A tyrosine sat on a strand of our target, its ring offering a flat face to lean on and its hydroxyl a partner for hydrogen bonds. Around it, the site held three tryptophans, two aspartates and a lysine. The target was the streptococcal choline-binding protein Cbp5, possibly just one domain of it, and the binder was a nanobody. Nothing here was measured: every structure and every effect on binding came from a model.

Here was the target: MASNCSGAMKASTWVYDKGEWYYVSSSGAMLANDWVKDNGKWYYLASSGKMLRNTYTPDGYYVGKSGAWQ

And here was the starting nanobody: QVQLVESGGGLVQAGGSLRLSCGASGTSFIISSMGWYRQASGKQRELVASINSYGSTLYADSVKGRFTISRDNAKNTVYLQMNSLKPEDTAVYYCKALLSAGGDLYIYWGQGTQVTVSS

Here is the predicted structure of the unmutated complex.
């Protein structure tokens, strides 16, 4: 899982809330229904913004225990 | 390099229909997932519909029952049939393609096609 870097004006960041991870863009928008590459690994954010783990994404790719694809 | 070309957008009256097409070129790789996203002026780009290589589909709640996504794997083309259009469907519609190769994912976007639904 990517580190929680300080929210510089243009940096995107992971946010942990109530046991789930979310990815917030530099504009403050929460990613949903999309992939993000972080530190060399790919993660999928569901419609709720939640990072999927131990499941197949709608695109048909499996994400593991950490949320990373493969 | 993969290029995505959307077509079929335009102006239509509320209650009408449009069919969007998006063809992918420039790759010998099988495209694993294709879909449509839309962005209304001043808003975030949002998922409309996607379809993976197994035929499994995902729709935004706002379009379920009105829009149908399909694909032709032989042509690397995805279609979006949009029925019962509403003014709130007005947006630029972008085709998206996702493929895996060499242990990585590649995401490609089209240039977008305007859909305008008049009341």
């Amino acid at each position: 899982m990517a580190s929680n870097c300080s929210g510089a004006m243009k940096a995107s960041t992971w946010v942990y809330d109530k046991g789930e991870w979310y990815y917030v863009s530099s504009s403050g928008a929460m990613l949903a229904n999309d992939w993000v590459k972080d530190n060399g690994k790919w993660y999928y954010l569901a419609s709720s913004g939640k990072m999927l783990r131990n499941t197949y994404t709608p695109d048909g790719y499996y994400v593991g225990k950490s949320g990373a694809w493969q | 390099q993969v290029q995505l070309v959307e077509s079929g957008g335009g102006l239509v009256q509320a209650g009408g229909s449009l069919r969007l097409s998006c063809g992918a070129s420039g790759t010998s790789f099988i495209i694993s997932s294709m879909g449509w996203y839309r962005q209304a002026s001043g808003k975030q780009r949002e998922l409309v519909a996607s379809i993976n290589s197994y035929g499994s589909t995902l729709y935004a709640d706002s379009v379920k029952g009105r829009f149908t996504i399909s694909r032709d794997n032989a042509k690397n083309t995805v279609y979006l049939q949009m029925n019962s259009l509403k003014p709130e469907d007005t947006a630029v519609y972008y085709c998206k393609a996702l493929l895996s190769a060499g242990g990585d994912l590649y995401i490609y976007w089209g240039q977008g096609t305007q859909v305008t639904v008049s009341s």

I'll number residues sequentially along each chain, without any antibody scheme. At the outset, the binder's CDR3 loop lay against the target's Trp35, Trp42, Tyr61 and Trp69 and made salt bridges to Asp34 and Lys37. CDR1 and CDR2 met the target around Pro58 to Tyr61, while the framework reached Ala29 and Asn33. A script chose the mutations, always applying them to the best design so far.

## Trial 1: N52R and S100V

The N52R, S100V variant's predicted binding paralleled that of the starting design. In CDR2, Asn52 had hydrogen-bonded to the target's Pro58 backbone and rested on Asp59; the longer arginine engaged Gly60 instead. In CDR3, Val100 kept serine's contacts with the target's Tyr61 and Trp69, minus a backbone hydrogen bond. The binder's Lys96 traded Asp34 for Asp59, and some framework contacts went. The exchanges apparently evened out, and neither mutation was kept.

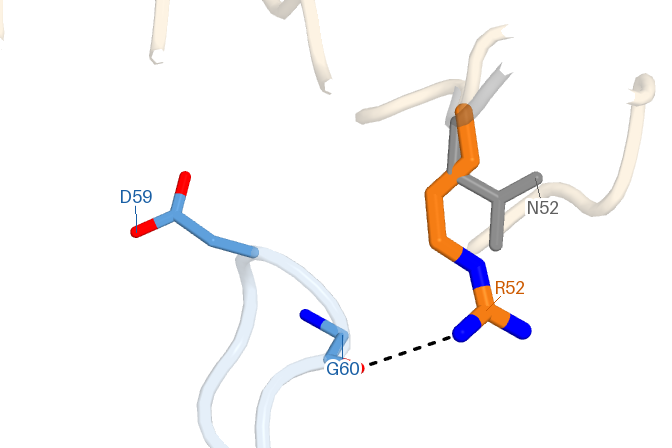
N52R near the target's Asp59 and Gly60, with the earlier binder laid onto the new pose, the old side chain gray, the new one orange and target residues blue. In every panel, a dashed line is a polar contact in that particular model; the text goes by what most predictions agree on, which may be fewer bonds.

## Trial 2: S32L and I107F

When we introduced S32L and I107F, we saw far looser predicted binding. The model could not place this variant reliably. Ser32 in CDR1 had hydrogen-bonded to the target's Tyr61, which leucine's side chain cannot do. Ile107 in CDR3 had nestled against Trp35 and Trp42, where a rigid ring may not have fitted. Either could have been responsible.

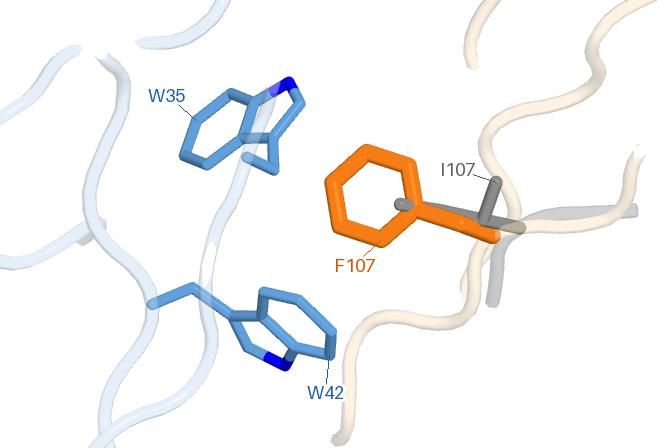
I107F beside the target's Trp35 and Trp42.

## Trial 3: K96V and L99V

One would expect the K96V, L99V variant to bind much more weakly than the best design so far. No dependable complex emerged. In CDR3, Lys96 had formed a salt bridge with the target's Asp34, whereas Leu99 only grazed Tyr61. The lost charge was the likelier culprit, though this pair could not establish that.

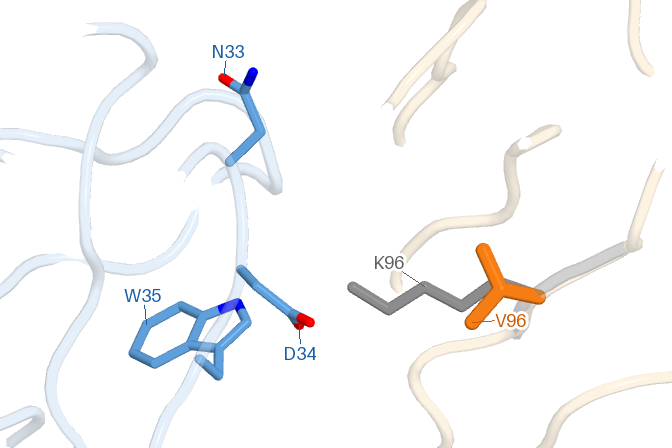
K96V laid onto the earlier pose, near the target's Asn33, Asp34 and Trp35.

## Trial 4: G103R

The G103R variant's predicted affinity probably stayed level with the best design so far. This CDR3 position merely brushed the target's Trp69, as glycine or as arginine. There seemed to be room for a long, charged side chain but little for it to do, so glycine stayed.

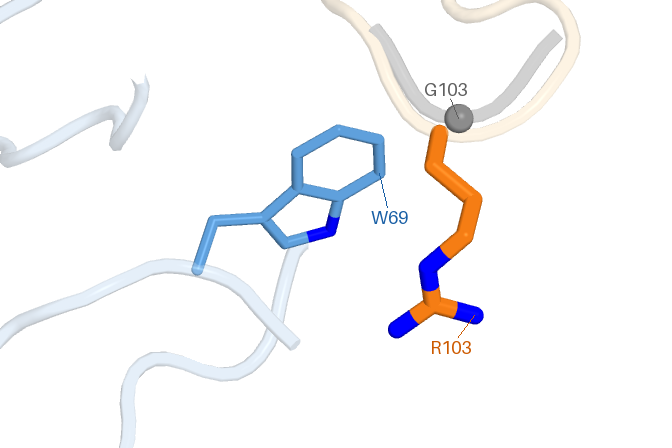
G103R beside the target's Trp69.

## Trial 5: G103I and D104M

In the model, the G103I, D104M variant badly underperformed the best design so far. Its position on the target became uncertain. The binder's Gly103 had offered little contact, but Asp104 had made a salt bridge to the target's Lys37 and a hydrogen bond to Trp42. Uncharged methionine is a poor substitute in both roles, although a branched isoleucine might also have strained the loop.

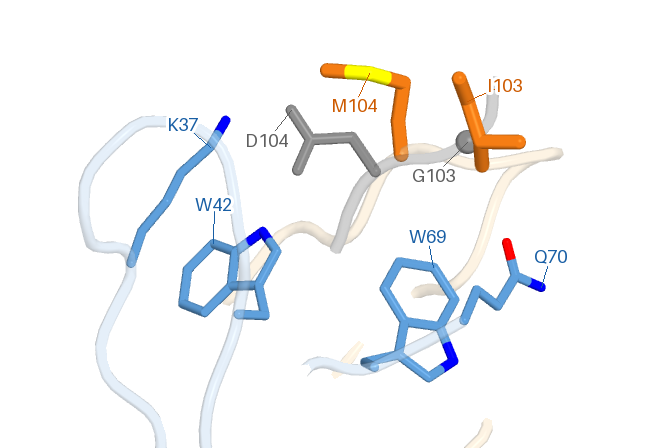
G103I and D104M laid onto the earlier pose, near the target's Lys37, Trp42, Trp69 and Gln70.

## Trial 6: L58D

With L58D, predicted binding held steady. Leu58 in CDR2 had leaned on the target's Pro58, which the aspartate hardly reached. The binder's Leu47 moved from Asn33 onto that proline, and Ser33 gained a hydrogen bond to the Asp59 backbone, while the framework lost its Asn33 hydrogen bond and its Ala29 contact. Neighbours may have compensated, but with no net gain, leucine remained.

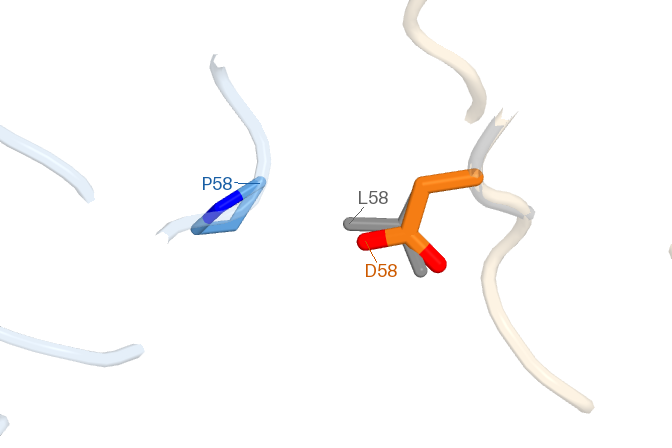
L58D beside the target's Pro58, with the earlier binder laid onto the new pose.

## Trial 7: K96L and S100L

We would expect the K96L, S100L variant to bind far more weakly than the best design so far. The model found no convincing arrangement. Once again the binder gave up its salt bridge to the target's Asp34. Leucine at 100 might also have crowded Tyr61 and Trp69, against which the small serine had fitted.

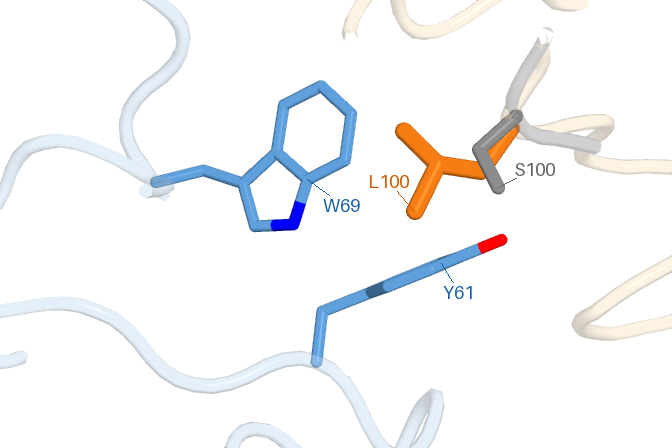
S100L laid onto the earlier pose, near the target's Tyr61 and Trp69.

## Trial 8: L98V and L99T

The L98V, L99T variant's computed affinity probably rose above the best design so far. In CDR3, Leu98 had touched the target's Trp35, Asp59 and Tyr61, while valine retained only Asp59. Position 99 still skimmed Tyr61, and the framework's Gln44 left Ala29. These thinner contacts did not explain the gain. Perhaps two β-branched residues favored the loop's bound shape, but neither could be credited alone. Both were carried forward.

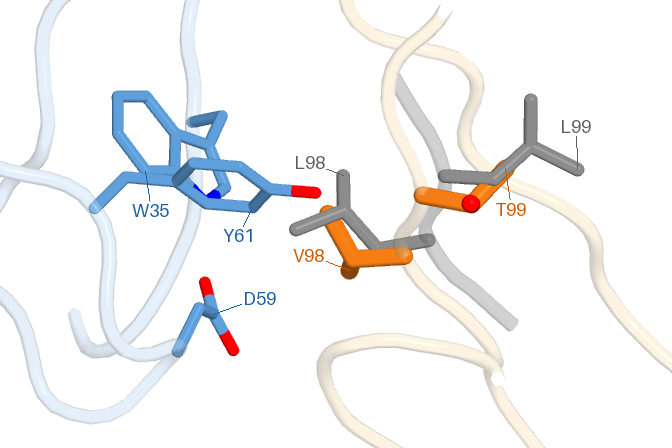
L98V and L99T near the target's Trp35, Asp59 and Tyr61.

## Trial 9: T99V and G103L

The T99V, G103L variant fell far short of the best design so far in predicted binding. The contacts offered no explanation: binder positions 99 and 103 remained on the fringes of the target's Tyr61 and Trp69, respectively. Losing threonine's hydroxyl or adding an oily side chain at 103 may have disturbed the loop.

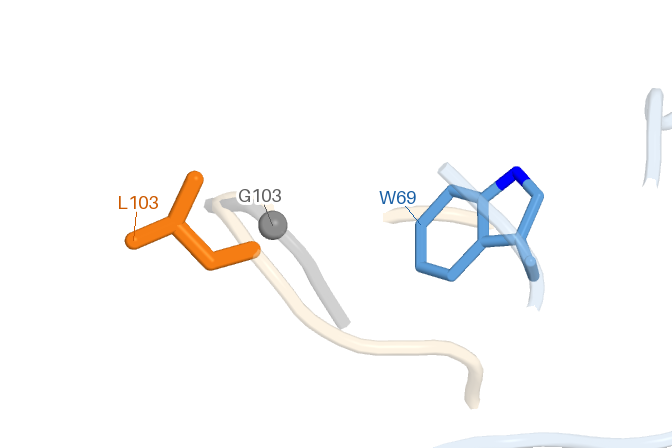
G103L beside the target's Trp69.

## Trial 10: K96N

When we introduced K96N, predicted binding loosened drastically. The nanobody no longer had a trustworthy placement. Asparagine is polar, but short and neutral, so it could not reproduce lysine's salt bridge to the target's Asp34. This single mutation, alongside the earlier pairs carrying valine and leucine, suggested that position 96 needed a positive charge with some reach.

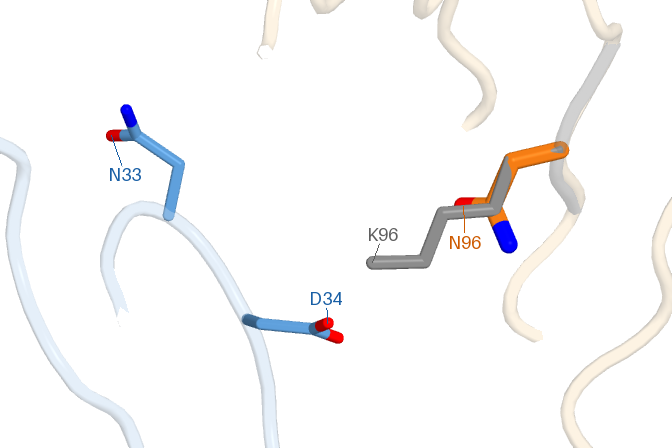
K96N laid onto the earlier pose, near the target's Asn33 and Asp34.

## Trial 11: D104Y

One would expect the D104Y variant to bind more weakly than the best design so far. The aspartate's bonds to the target's Lys37 and Trp42 vanished, and the tyrosine only glanced off Trp69. The binder's Gln44 regained Ala29, apparently too little to compensate. Even amid aromatic residues, this position seemed better served by a carboxylate.

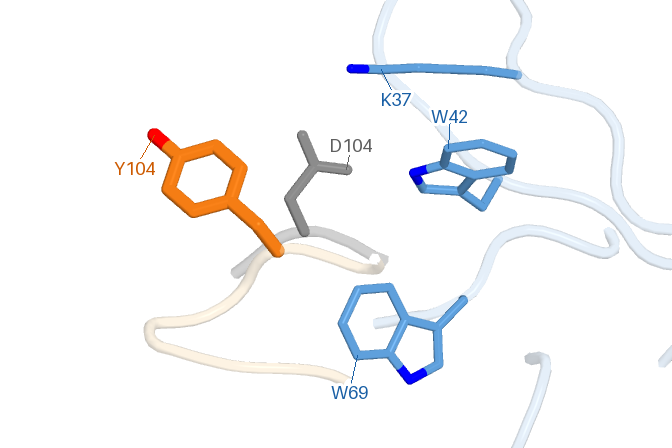
D104Y near the target's Lys37, Trp42 and Trp69.

## Trial 12: G103Y and L105T

The G103Y, L105T variant's predicted affinity probably sank far below the best design so far. The model could not settle on a complex. The binder's Gly103 had been peripheral, but Leu105 had lain against the target's Trp35, Trp42, Tyr61 and Trp69. A smaller, more polar threonine would plausibly underfill that aromatic cluster, though the added tyrosine could have shared the blame.

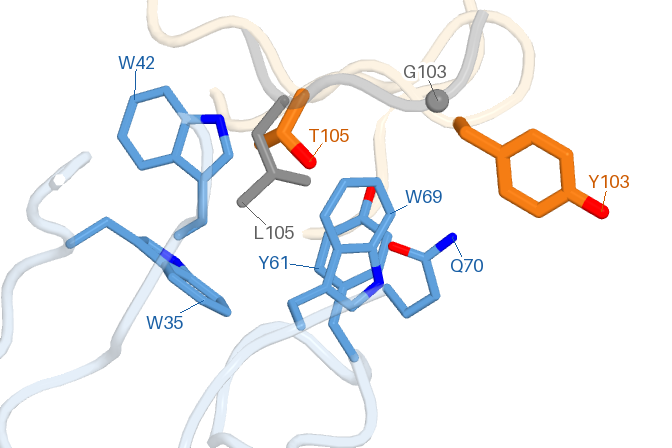
G103Y and L105T laid onto the earlier pose, near the target's Trp35, Trp42, Tyr61, Trp69 and Gln70.

## Trial 13: L58I

The L58I variant's modelled binding underperformed the best design so far. Isoleucine still rested on the target's Pro58, but the surroundings changed. The binder's Ser32 lost the Asp59 backbone and Tyr61, and Tyr37 lost its hydrogen bond to Asn33. New contacts, from the binder's Ser50 to Pro58, Lys96 to Asp59 and Val98 to Tyr61, seemingly fell short. Since aspartate had been tolerated earlier, branching close to the backbone may have been the trouble.

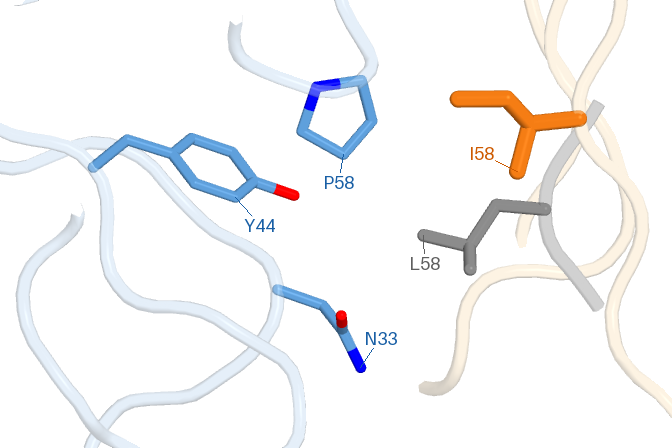
L58I near the target's Asn33, Tyr44 and Pro58.

## Trial 14: S33T

With S33T, we saw looser predicted binding. Ser33 in CDR1 had hydrogen-bonded to the target's Asp59 side chain; threonine bonded to its backbone instead. The binder's Ser32 and Tyr37 lost the same contacts as in the previous trial, while Arg45 found Asn33, Ser50 found Pro58 and Lys96 found Asp59. One extra methyl group may have nudged CDR1 out of its preferred fit.

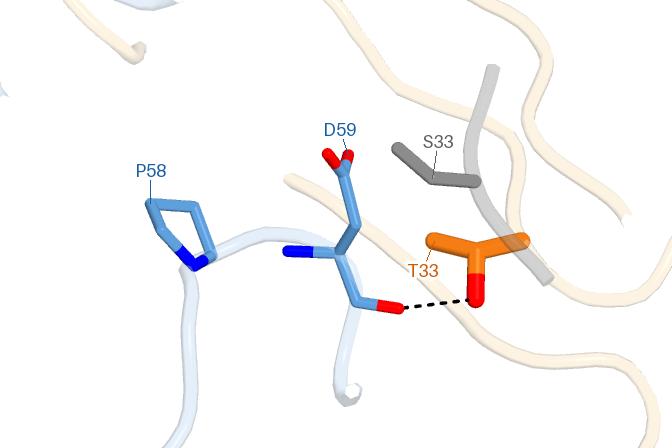
S33T beside the target's Pro58 and Asp59.

## Trial 15: G103P and D104Y

We would expect the G103P, D104Y variant to bind much more weakly than the best design so far. No credible placement was found. Tyrosine again removed the binder's charged partner for the target's Lys37. Because D104Y alone had cost less, proline probably added harm, perhaps by stiffening a backbone that glycine had left free to turn.

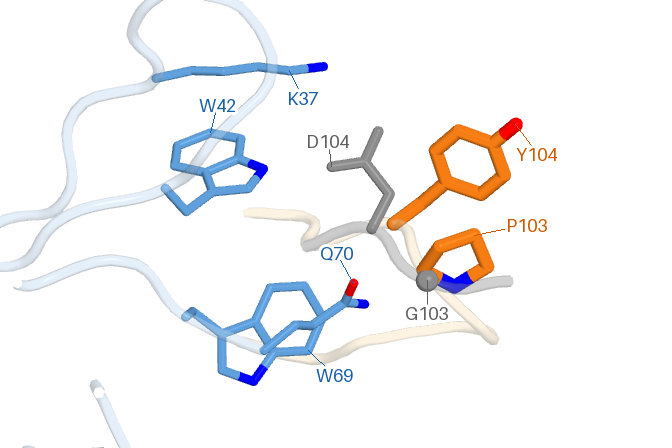
G103P and D104Y laid onto the earlier pose, near the target's Lys37, Trp42, Trp69 and Gln70.

## Trial 16: K96R

The K96R variant's predicted affinity probably climbed above the best design so far. Lysine had paired with the target's Asp34, whereas arginine paired with Asp59, and the binder's Val98 came to rest on Tyr61. Lysine had reached Asp59 in other variants without an overall gain, so arginine's broad, flat guanidinium group may have made the better fit. This mutation was carried forward.

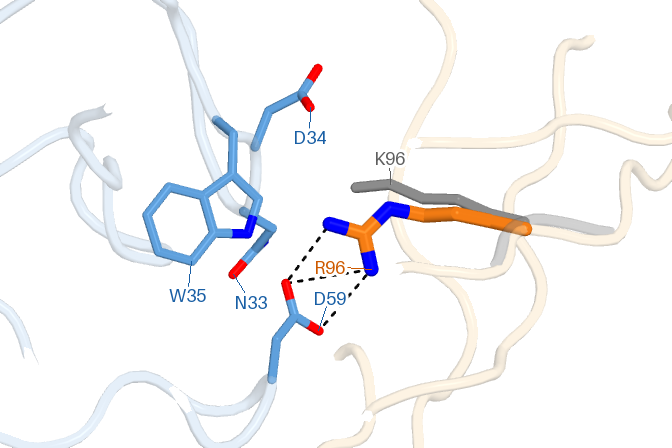
K96R among the target's Asn33, Asp34, Trp35 and Asp59.

## Trial 17: V98A

The V98A variant trailed the best design so far by a wide margin in predicted binding. Alanine touched the target's Asp59 in place of Tyr61, and the nanobody shifted. Its Ser32 and Ser33 lost their hydrogen bonds to Asp59, and Ser32 also left Tyr61. Position 98 seemed to need at least valine's bulk to keep CDR1 seated.

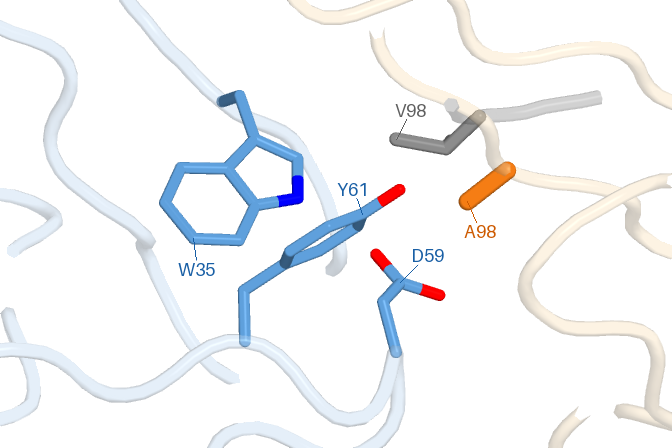
V98A near the target's Trp35, Asp59 and Tyr61.

## Trial 18: L105S

When we introduced L105S, predicted binding became far looser. The model lost any clear sense of where the nanobody belonged. A small, polar serine could hardly replace leucine against the target's Trp35, Trp42, Tyr61 and Trp69. With nothing else changed, this supported reading Leu105 as a hydrophobic anchor.

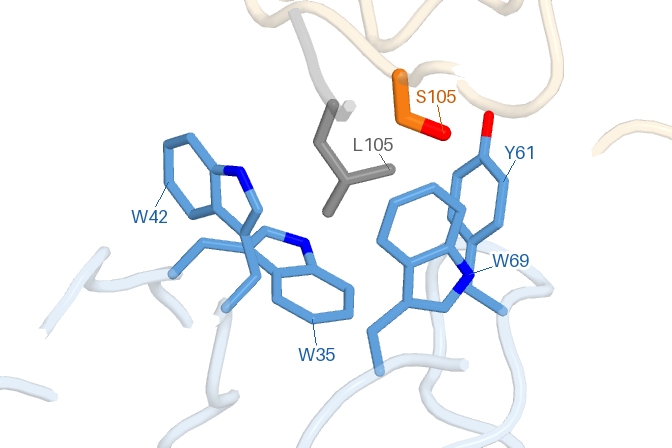
L105S laid onto the earlier pose, near the target's Trp35, Trp42, Tyr61 and Trp69.

## What the target wanted

The best design overall came from trial 16 and carried K96R, L98V and L99T. It was predicted to bind far better than the start, though the model was only moderately confident of its interface.

Here was its sequence: QVQLVESGGGLVQAGGSLRLSCGASGTSFIISSMGWYRQASGKQRELVASINSYGSTLYADSVKGRFTISRDNAKNTVYLQMNSLKPEDTAVYYCRAVTSAGGDLYIYWGQGTQVTVSS

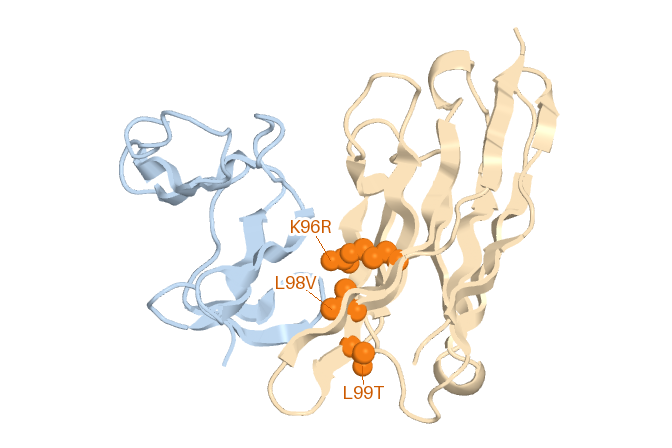
The whole final complex, with the target pale blue, the binder pale orange and the side chains that differ from the start as orange spheres.

So what did the predictions favor? In the binder's CDR3, they favored a long, positive side chain at 96, preferably arginine facing the target's Asp59, and aspartate at 104 for Lys37 and Trp42. They favored leucine at 105 against the aromatic cluster, and valine at 98 on Tyr61, introduced together with threonine at 99. Ser100 and Ile107 also lined the aromatic surface, though neither was tested alone.

Outside CDR3, the favored design kept small hydroxyl side chains at 32 and 33 against the target's Asp59 and Tyr61, Asn52 and Leu58 at Pro58, and Tyr37 and Leu47 at Asn33. The predictions argued against β-branching at 33 or 58, and gave no reason to replace Gly103. Above all, they warned against removing the charge at 96 or 104, shrinking 98 to alanine, or putting a small polar residue at 105.